The target is a glyoxalase/fosfomycin resistance/dioxygenase domain-containing protein.

Target sequence: MSKPETVDEKQAAPMAPFHLAVPVHSMKEAKHFYGTILALQEGHGTTQYQIYNMWGHQLVIHDAGPTYRCLDLPVAHDEIPMPHFGVCLSVPEFQWLAKHLTTQRVTFHIKPHVRYEGTHGEQWKMFLKDPSGNNLEFKALRDATKLLAKYDV

Starting nanobody, numbered sequentially along the chain: QVQLVESGGSLVQPGGSLRLSCAASGRTYNLIAMGWFRQAPGKEREFVAAIRFGRGTKNYADSAKGRFTLSRDNTKNTVYLQMNSLKPDDTAVYYCAAQIMHFRVNTEEYYLYWGQGTQVTVSS

In silico complex, binder last:
Amino acid sequence: MSKPETVDEKQAAPMAPFHLAVPVHSMKEAKHFYGTILALQEGHGTTQYQIYNMWGHQLVIHDAGPTYRCLDLPVAHDEIPMPHFGVCLSVPEFQWLAKHLTTQRVTFHIKPHVRYEGTHGEQWKMFLKDPSGNNLEFKALRDATKLLAKYDV
Amino acid sequence: QVQLVESGGSLVQPGGSLRLSCAASGRTYNLIAMGWFRQAPGKEREFVAAIRFGRGTKNYADSAKGRFTLSRDNTKNTVYLQMNSLKPDDTAVYYCAAQIMHFRVNTEEYYLYWGQGTQVTVSS
């Protein structure tokens, strides 16, 4: 038998997709936001919920009735809205998405911007709200290998 | 994060056939469609054909219908453009492109990733 390559050095499989379900107050308005404005591919759905392909992860919106609004739980640091969800994109993907959303005249809760510019910790961020007030964050790291790094910038 | 590499462009005589390949590498699970565009000298780049990855729906420009066939090898993230009955008017640089959002496939502004192109020349 030839010497096997070490199992811990073989090509990493794609990460398991993350799954998230969020409530929405209007399926019509939410489908416009996620399916048209964000242009996410739709999966299976009914009148009560809709699955979206969110850059390889599964997002499900659920009809929560017309009075649902996301509670605004401000975090003192940099006024980051909570809770929030989103995807860490490559820098080119982030910039392209930001340009698209600007062309669509989306109102950003926090406009696209860069932090720690010029350093190894350089990152891009933007925040927007869906029609029910659910918070989305898109981010990109200059160095994608730093996703789980401890910051000491 | 995605790289597209075209291959297969060459010189062929009118009436000939040619098969172009486009291999996608990197974080390809973000891709939801791939397509081909072409640009002849002095002309604007135009749509040729595209395939959506979900249901495998294929779209062809009028100039390509009946002569060009698009196919995909899902296991290799590679799309192929089989071009038959080639005409001098098909002479162009052919570009592979990919979408990460669910837009119209015939509109080049909706493609984020682009290859460097492969030259196809159809002449006597």

All structures and effects described here are computed predictions, and none rests on a binding measurement.

## Variant 1: H102N+F103L

In the nanobody's CDR3, H102 forms a backbone-to-backbone hydrogen bond with target A39 and rests against Q41, while F103 contacts target A39, W96 and H100. With both replaced, predicted affinity increases, and this variant becomes the current lead. N102 preserves both interactions, and L103 keeps A39 and H100 but leaves W96. Smaller side chains may fit more comfortably here, although neither substitution is tested alone.

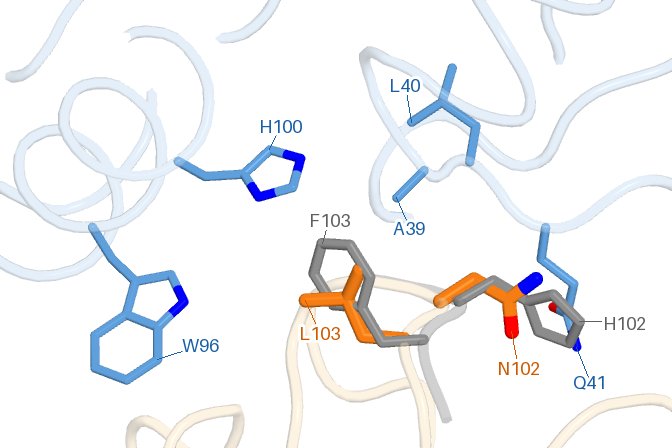
H102N+F103L beside target A39, Q41, W96 and H100, with old side chains gray, new ones orange and target residues blue. Here and below, any dashes link polar atoms that lie close in one sampled model; a bond that most other predictions lack is treated as absent in the text.

## Variant 2: M101A+Y113N

Binder M101 lies against target L38, A39, W96, L97 and H100, and binder Y113 touches and hydrogen-bonds to target E93. Shortening both is predicted to impair binding severely. No reliable binding mode emerges, plausibly because alanine cannot cover the hydrophobic patch, asparagine cannot reach the carboxylate, or both.

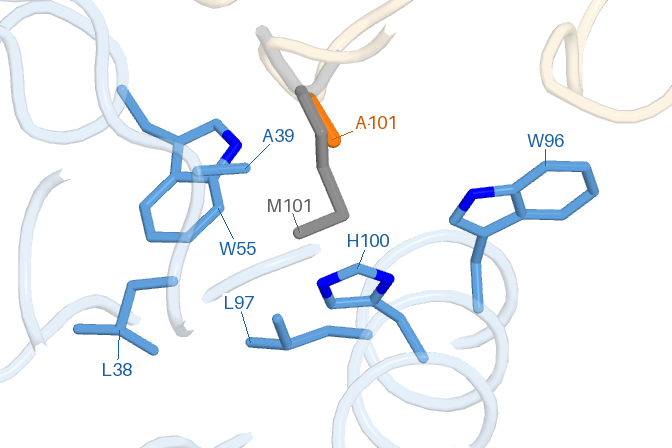
M101A, superposed on the earlier design's pose, near target L38, A39, W96, L97 and H100.

## Variant 3: N102M+L112Y

Binder N102 adjoins target A39 and Q41, while L112, later in CDR3, contacts the helical target residues E93 and W96. The modelled interface deteriorates sharply, and the nanobody cannot be placed with confidence. Methionine may suit the polar Q41 poorly, or tyrosine may be hard to accommodate beside the helix.

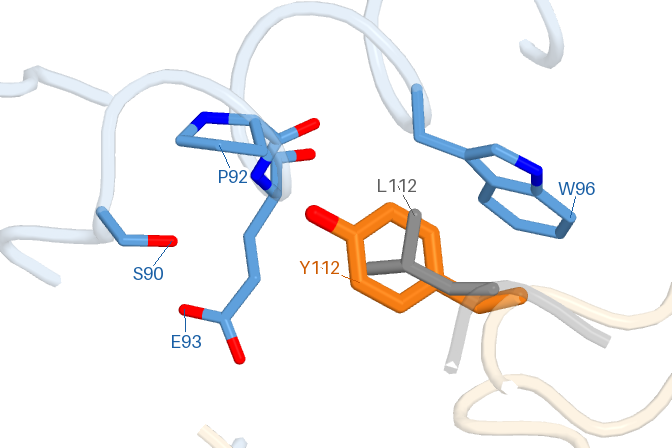
L112Y near target P92, E93 and W96.

## Variant 4: L103I+L112I

Two binder leucines become isoleucine: L103, against target A39 and H100, and L112, against target E93 and W96. Predicted affinity decreases. I112 retains both partners, but I103 loses A39 and only grazes H100, suggesting that branching close to the backbone is a poor fit at 103.

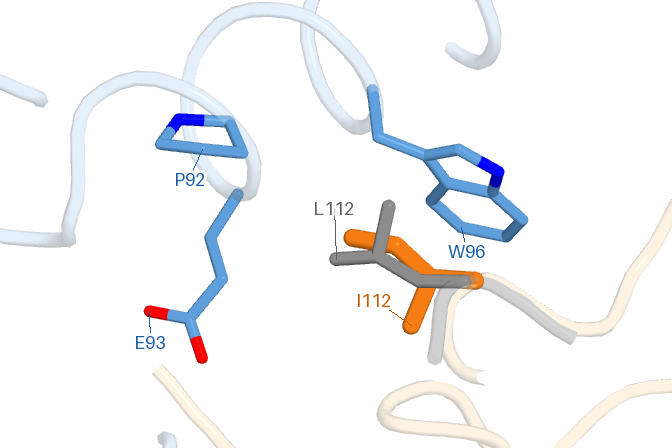
L112I near target P92, E93 and W96.

## Variant 5: I100V

In the current lead, CDR3 residue I100 contacts target E93 and W96, and its backbone hydrogen-bonds to target W55. Trimming it to valine is predicted to be highly damaging, leaving no dependable model of the complex. In this background, the extra carbon may help to seat the loop.

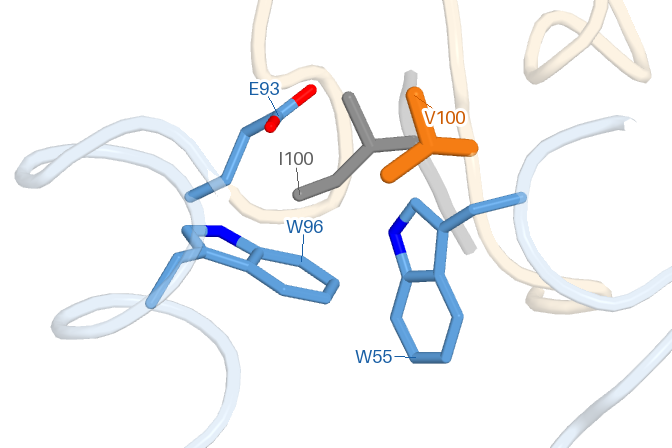
I100V near target W55, E93 and W96.

## Variant 6: L112V

Binder L112, which meets target E93 and W96, is shortened to valine. The substitution is predicted to be tolerated, with no clear gain, and is not carried forward. V112 retains only W96, but its neighbours appear to compensate: binder Y110 and the backbone of E109 engage target W96, and Y113 hydrogen-bonds to target S90.

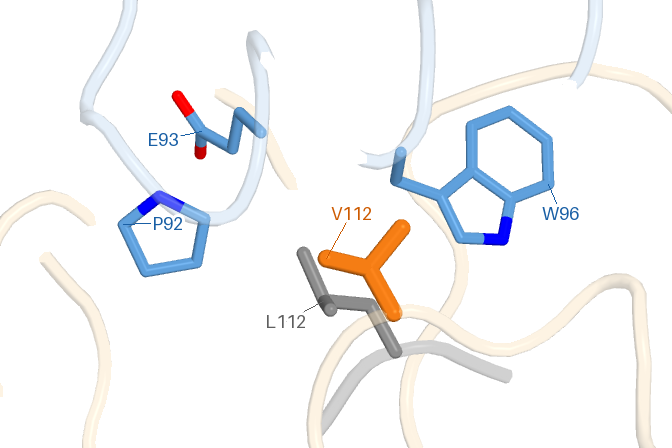
L112V beside target P92, E93 and W96.

## Variant 7: N30Q+L103E

N30, in CDR1, touches target W55 and hydrogen-bonds to E93, while binder L103 covers target A39 and H100. The modelled interaction gets much weaker, with no credible placement of the nanobody. A charge at the largely nonpolar 103 contact is a likely cost, though the longer amide at 30 may contribute.

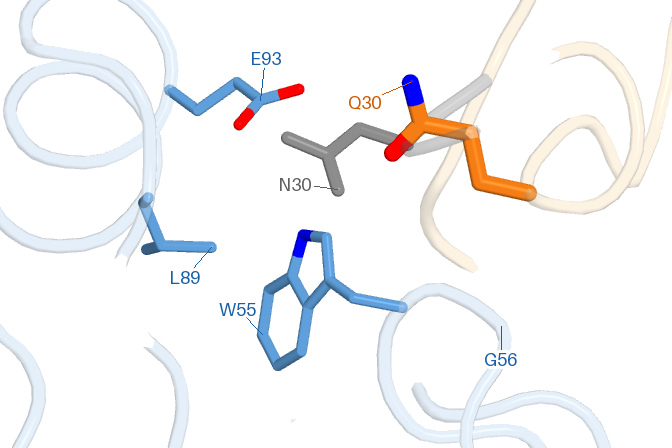
N30Q near target W55, G56, L89 and E93.

## Variant 8: Y110N+L112F

Binder Y110 only brushes target W96, whereas L112 sits against both E93 and W96. Predicted affinity is essentially unchanged, and the current lead stays. N110 remains marginal, F112 adds target P92, and binder I32 reaches target Q41. These gains may be offset as binder N30 loses its bond to E93, and binder I100 its E93 contact and W55 bond.

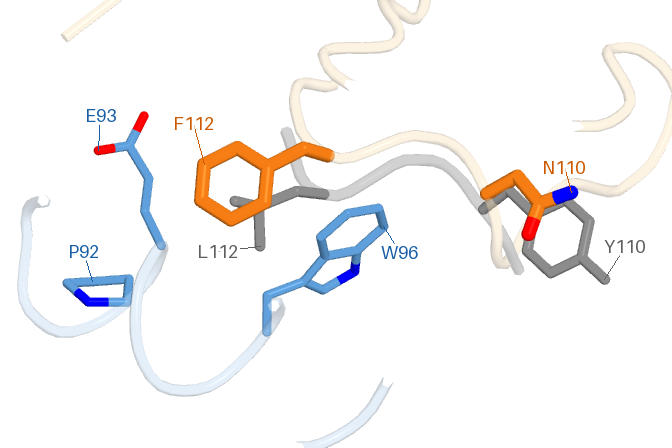
Y110N+L112F beside target P92, E93 and W96.

## Variant 9: Y29M+F53L

Y29 in CDR1 skims target W55 and G56, and the backbone of F53 in CDR2 hydrogen-bonds to target Q41. The pair is predicted to be neutral and is not retained. M29 settles against G56, while L53 has no persistent contact, so neither aromatic ring appears essential.

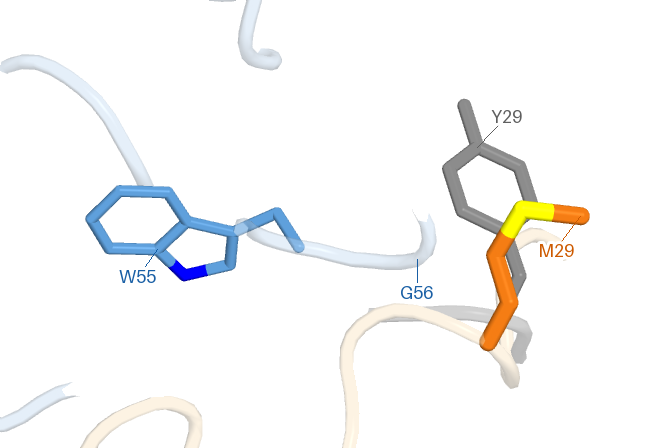
Y29M near target W55 and G56.

## Variant 10: I100L+Y111F

Binder I100 engages target W55, E93 and W96, while Y111 lightly touches W96. The modelled interaction gets weaker. L100 keeps only E93, F111 disengages, and binder N30 loses its bond to E93. Binder M101 also trades target L97 and H100 for W55, suggesting that altered branching at 100 may displace the adjoining loop.

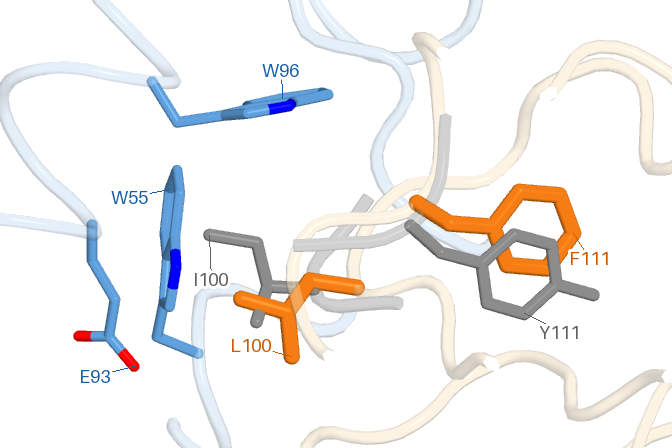
I100L+Y111F near target W55, E93 and W96.

## Variant 11: L112W+Y113H

Both binder residues contact target E93, with L112 also meeting W96 and Y113 supplying a hydrogen bond. The combination is predicted to be very damaging, and no convincing complex forms in the model. Tryptophan may be too bulky, but this second failure to replace Y113 also suggests that its hydroxyl and reach matter.

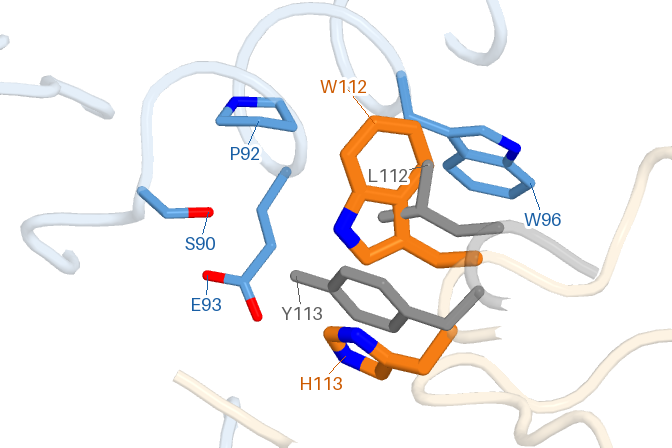
L112W+Y113H near target S90, P92, E93 and W96.

## Variant 12: Y110F+L112V

Binder Y110, at the fringe of target W96, loses its hydroxyl, and L112, against E93 and W96, is shortened. The modelled interaction is about as strong as before, so the current lead stands. F110 and V112 both contact W96, the new hydrogen bonds of variant 6 recur, and binder I32 meets target Q41. The hydroxyl at 110 therefore seems dispensable.

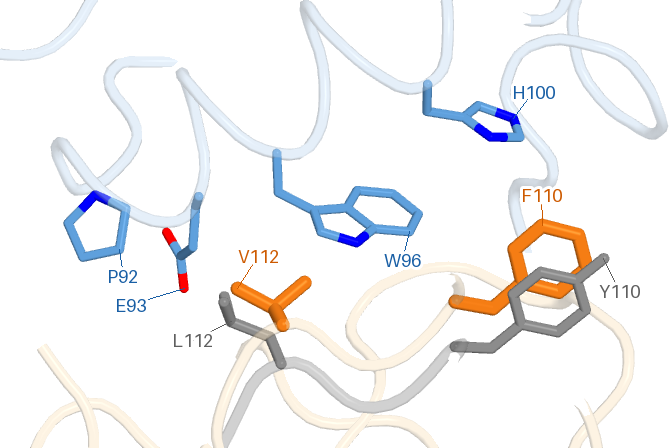
Y110F+L112V beside target P92, E93, W96 and H100.

## Variant 13: N30I+M101L

Binder N30 touches target W55 and bonds to E93, while M101 spans target L38, A39, W96, L97 and H100. The pair is predicted to improve binding and is adopted as the current lead. I30 keeps W55 without the hydrogen bond, and L101 contacts A39, W55 and W96. Binder I100 gives up E93 and its backbone bond to W55, instead packing against that tryptophan. A nonpolar cluster around target W55 may outweigh the lost bonds, although the two substitutions cannot be separated.

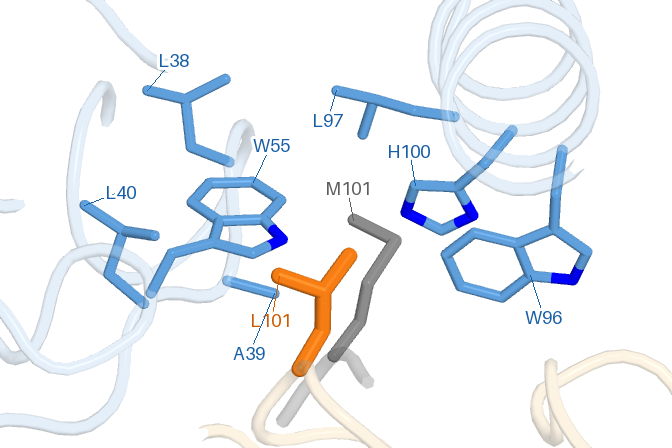
M101L among target L38, A39, W55, W96, L97 and H100.

## Variant 14: I100V

Binder I100 now lies against target W55 and W96, and the substitution of variant 5 is repeated in this new background. Predicted affinity increases, making this the current lead. V100 touches only W55, which binder L101 leaves and L112 joins. Binder Y29 also settles on target G56, and the Y111 backbone bonds to target W96. The reversal suggests that, with I30 and L101 present, a smaller residue lets the loops repack favorably.

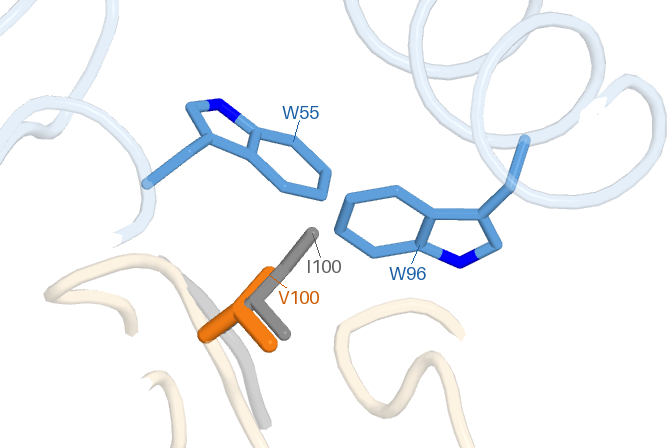
I100V beside target W55 and W96.

## Variant 15: L101M+N102H

Binder L101, against target A39 and W96, and N102, against A39 and Q41, revert to their starting identities. The modelled interface deteriorates markedly. M101 regains target L38, L97 and H100, and H102 keeps the same partners as asparagine. However, binder Y29 leaves target G56, Y110 leaves target H100, and Y111 loses its bond to W96. Broader local contact apparently comes at the expense of the fit elsewhere.

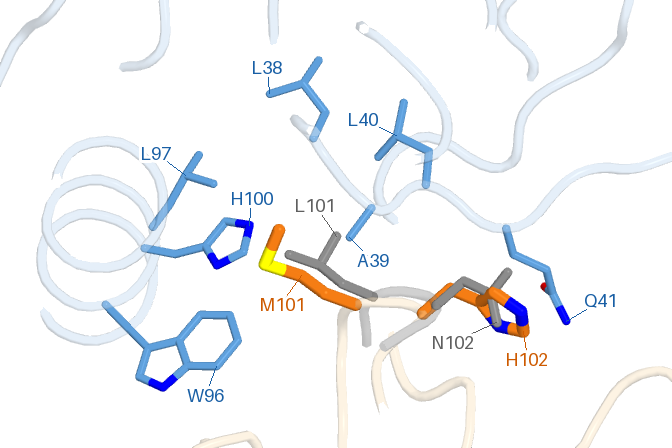
L101M+N102H near target L38, A39, Q41, W96, L97 and H100.

## What the predictions favor

The best design is variant 14, which carries N30I+I100V+M101L+H102N+F103L. It has a confidently modelled interface and far higher predicted affinity than the starting nanobody.

Final sequence: QVQLVESGGSLVQPGGSLRLSCAASGRTYILIAMGWFRQAPGKEREFVAAIRFGRGTKNYADSAKGRFTLSRDNTKNTVYLQMNSLKPDDTAVYYCAAQVLNLRVNTEEYYLYWGQGTQVTVSS

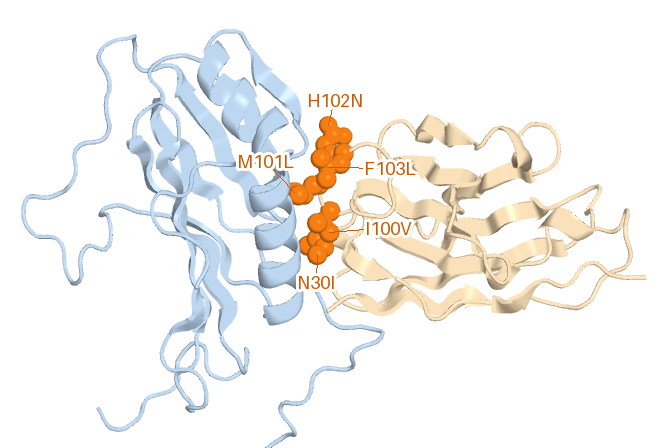
The final complex, with the target pale blue, the binder pale orange and side chains that differ from the start as orange spheres.

The predictions favor moderately sized aliphatic side chains against the target's two tryptophans and A39. Binder I30, V100 and L112 gather on target W55, L101 bridges A39 and W96, and L103 covers A39 and H100. Valine at 100 is favored only in the background containing I30 and L101.

Polar interactions frame this patch. Binder 102 pairs its backbone with target A39, with asparagine present in the best designs, and the backbones of E109 and Y111 bond to target W96. Target E93 accepts a hydrogen bond from binder Y113 and forms a salt bridge with R27. Binder positions 29, 53 and 110 appear more permissive, and 112 accommodates valine or phenylalanine.

The predictions argue against alanine at 101, glutamate or isoleucine at 103, leucine at 100, methionine at 102, tyrosine or tryptophan at 112, and replacing Y113, although each was tested only alongside another substitution. Overall, they favor side chains that fit together around target W55 and W96 over any single residue with a wide reach.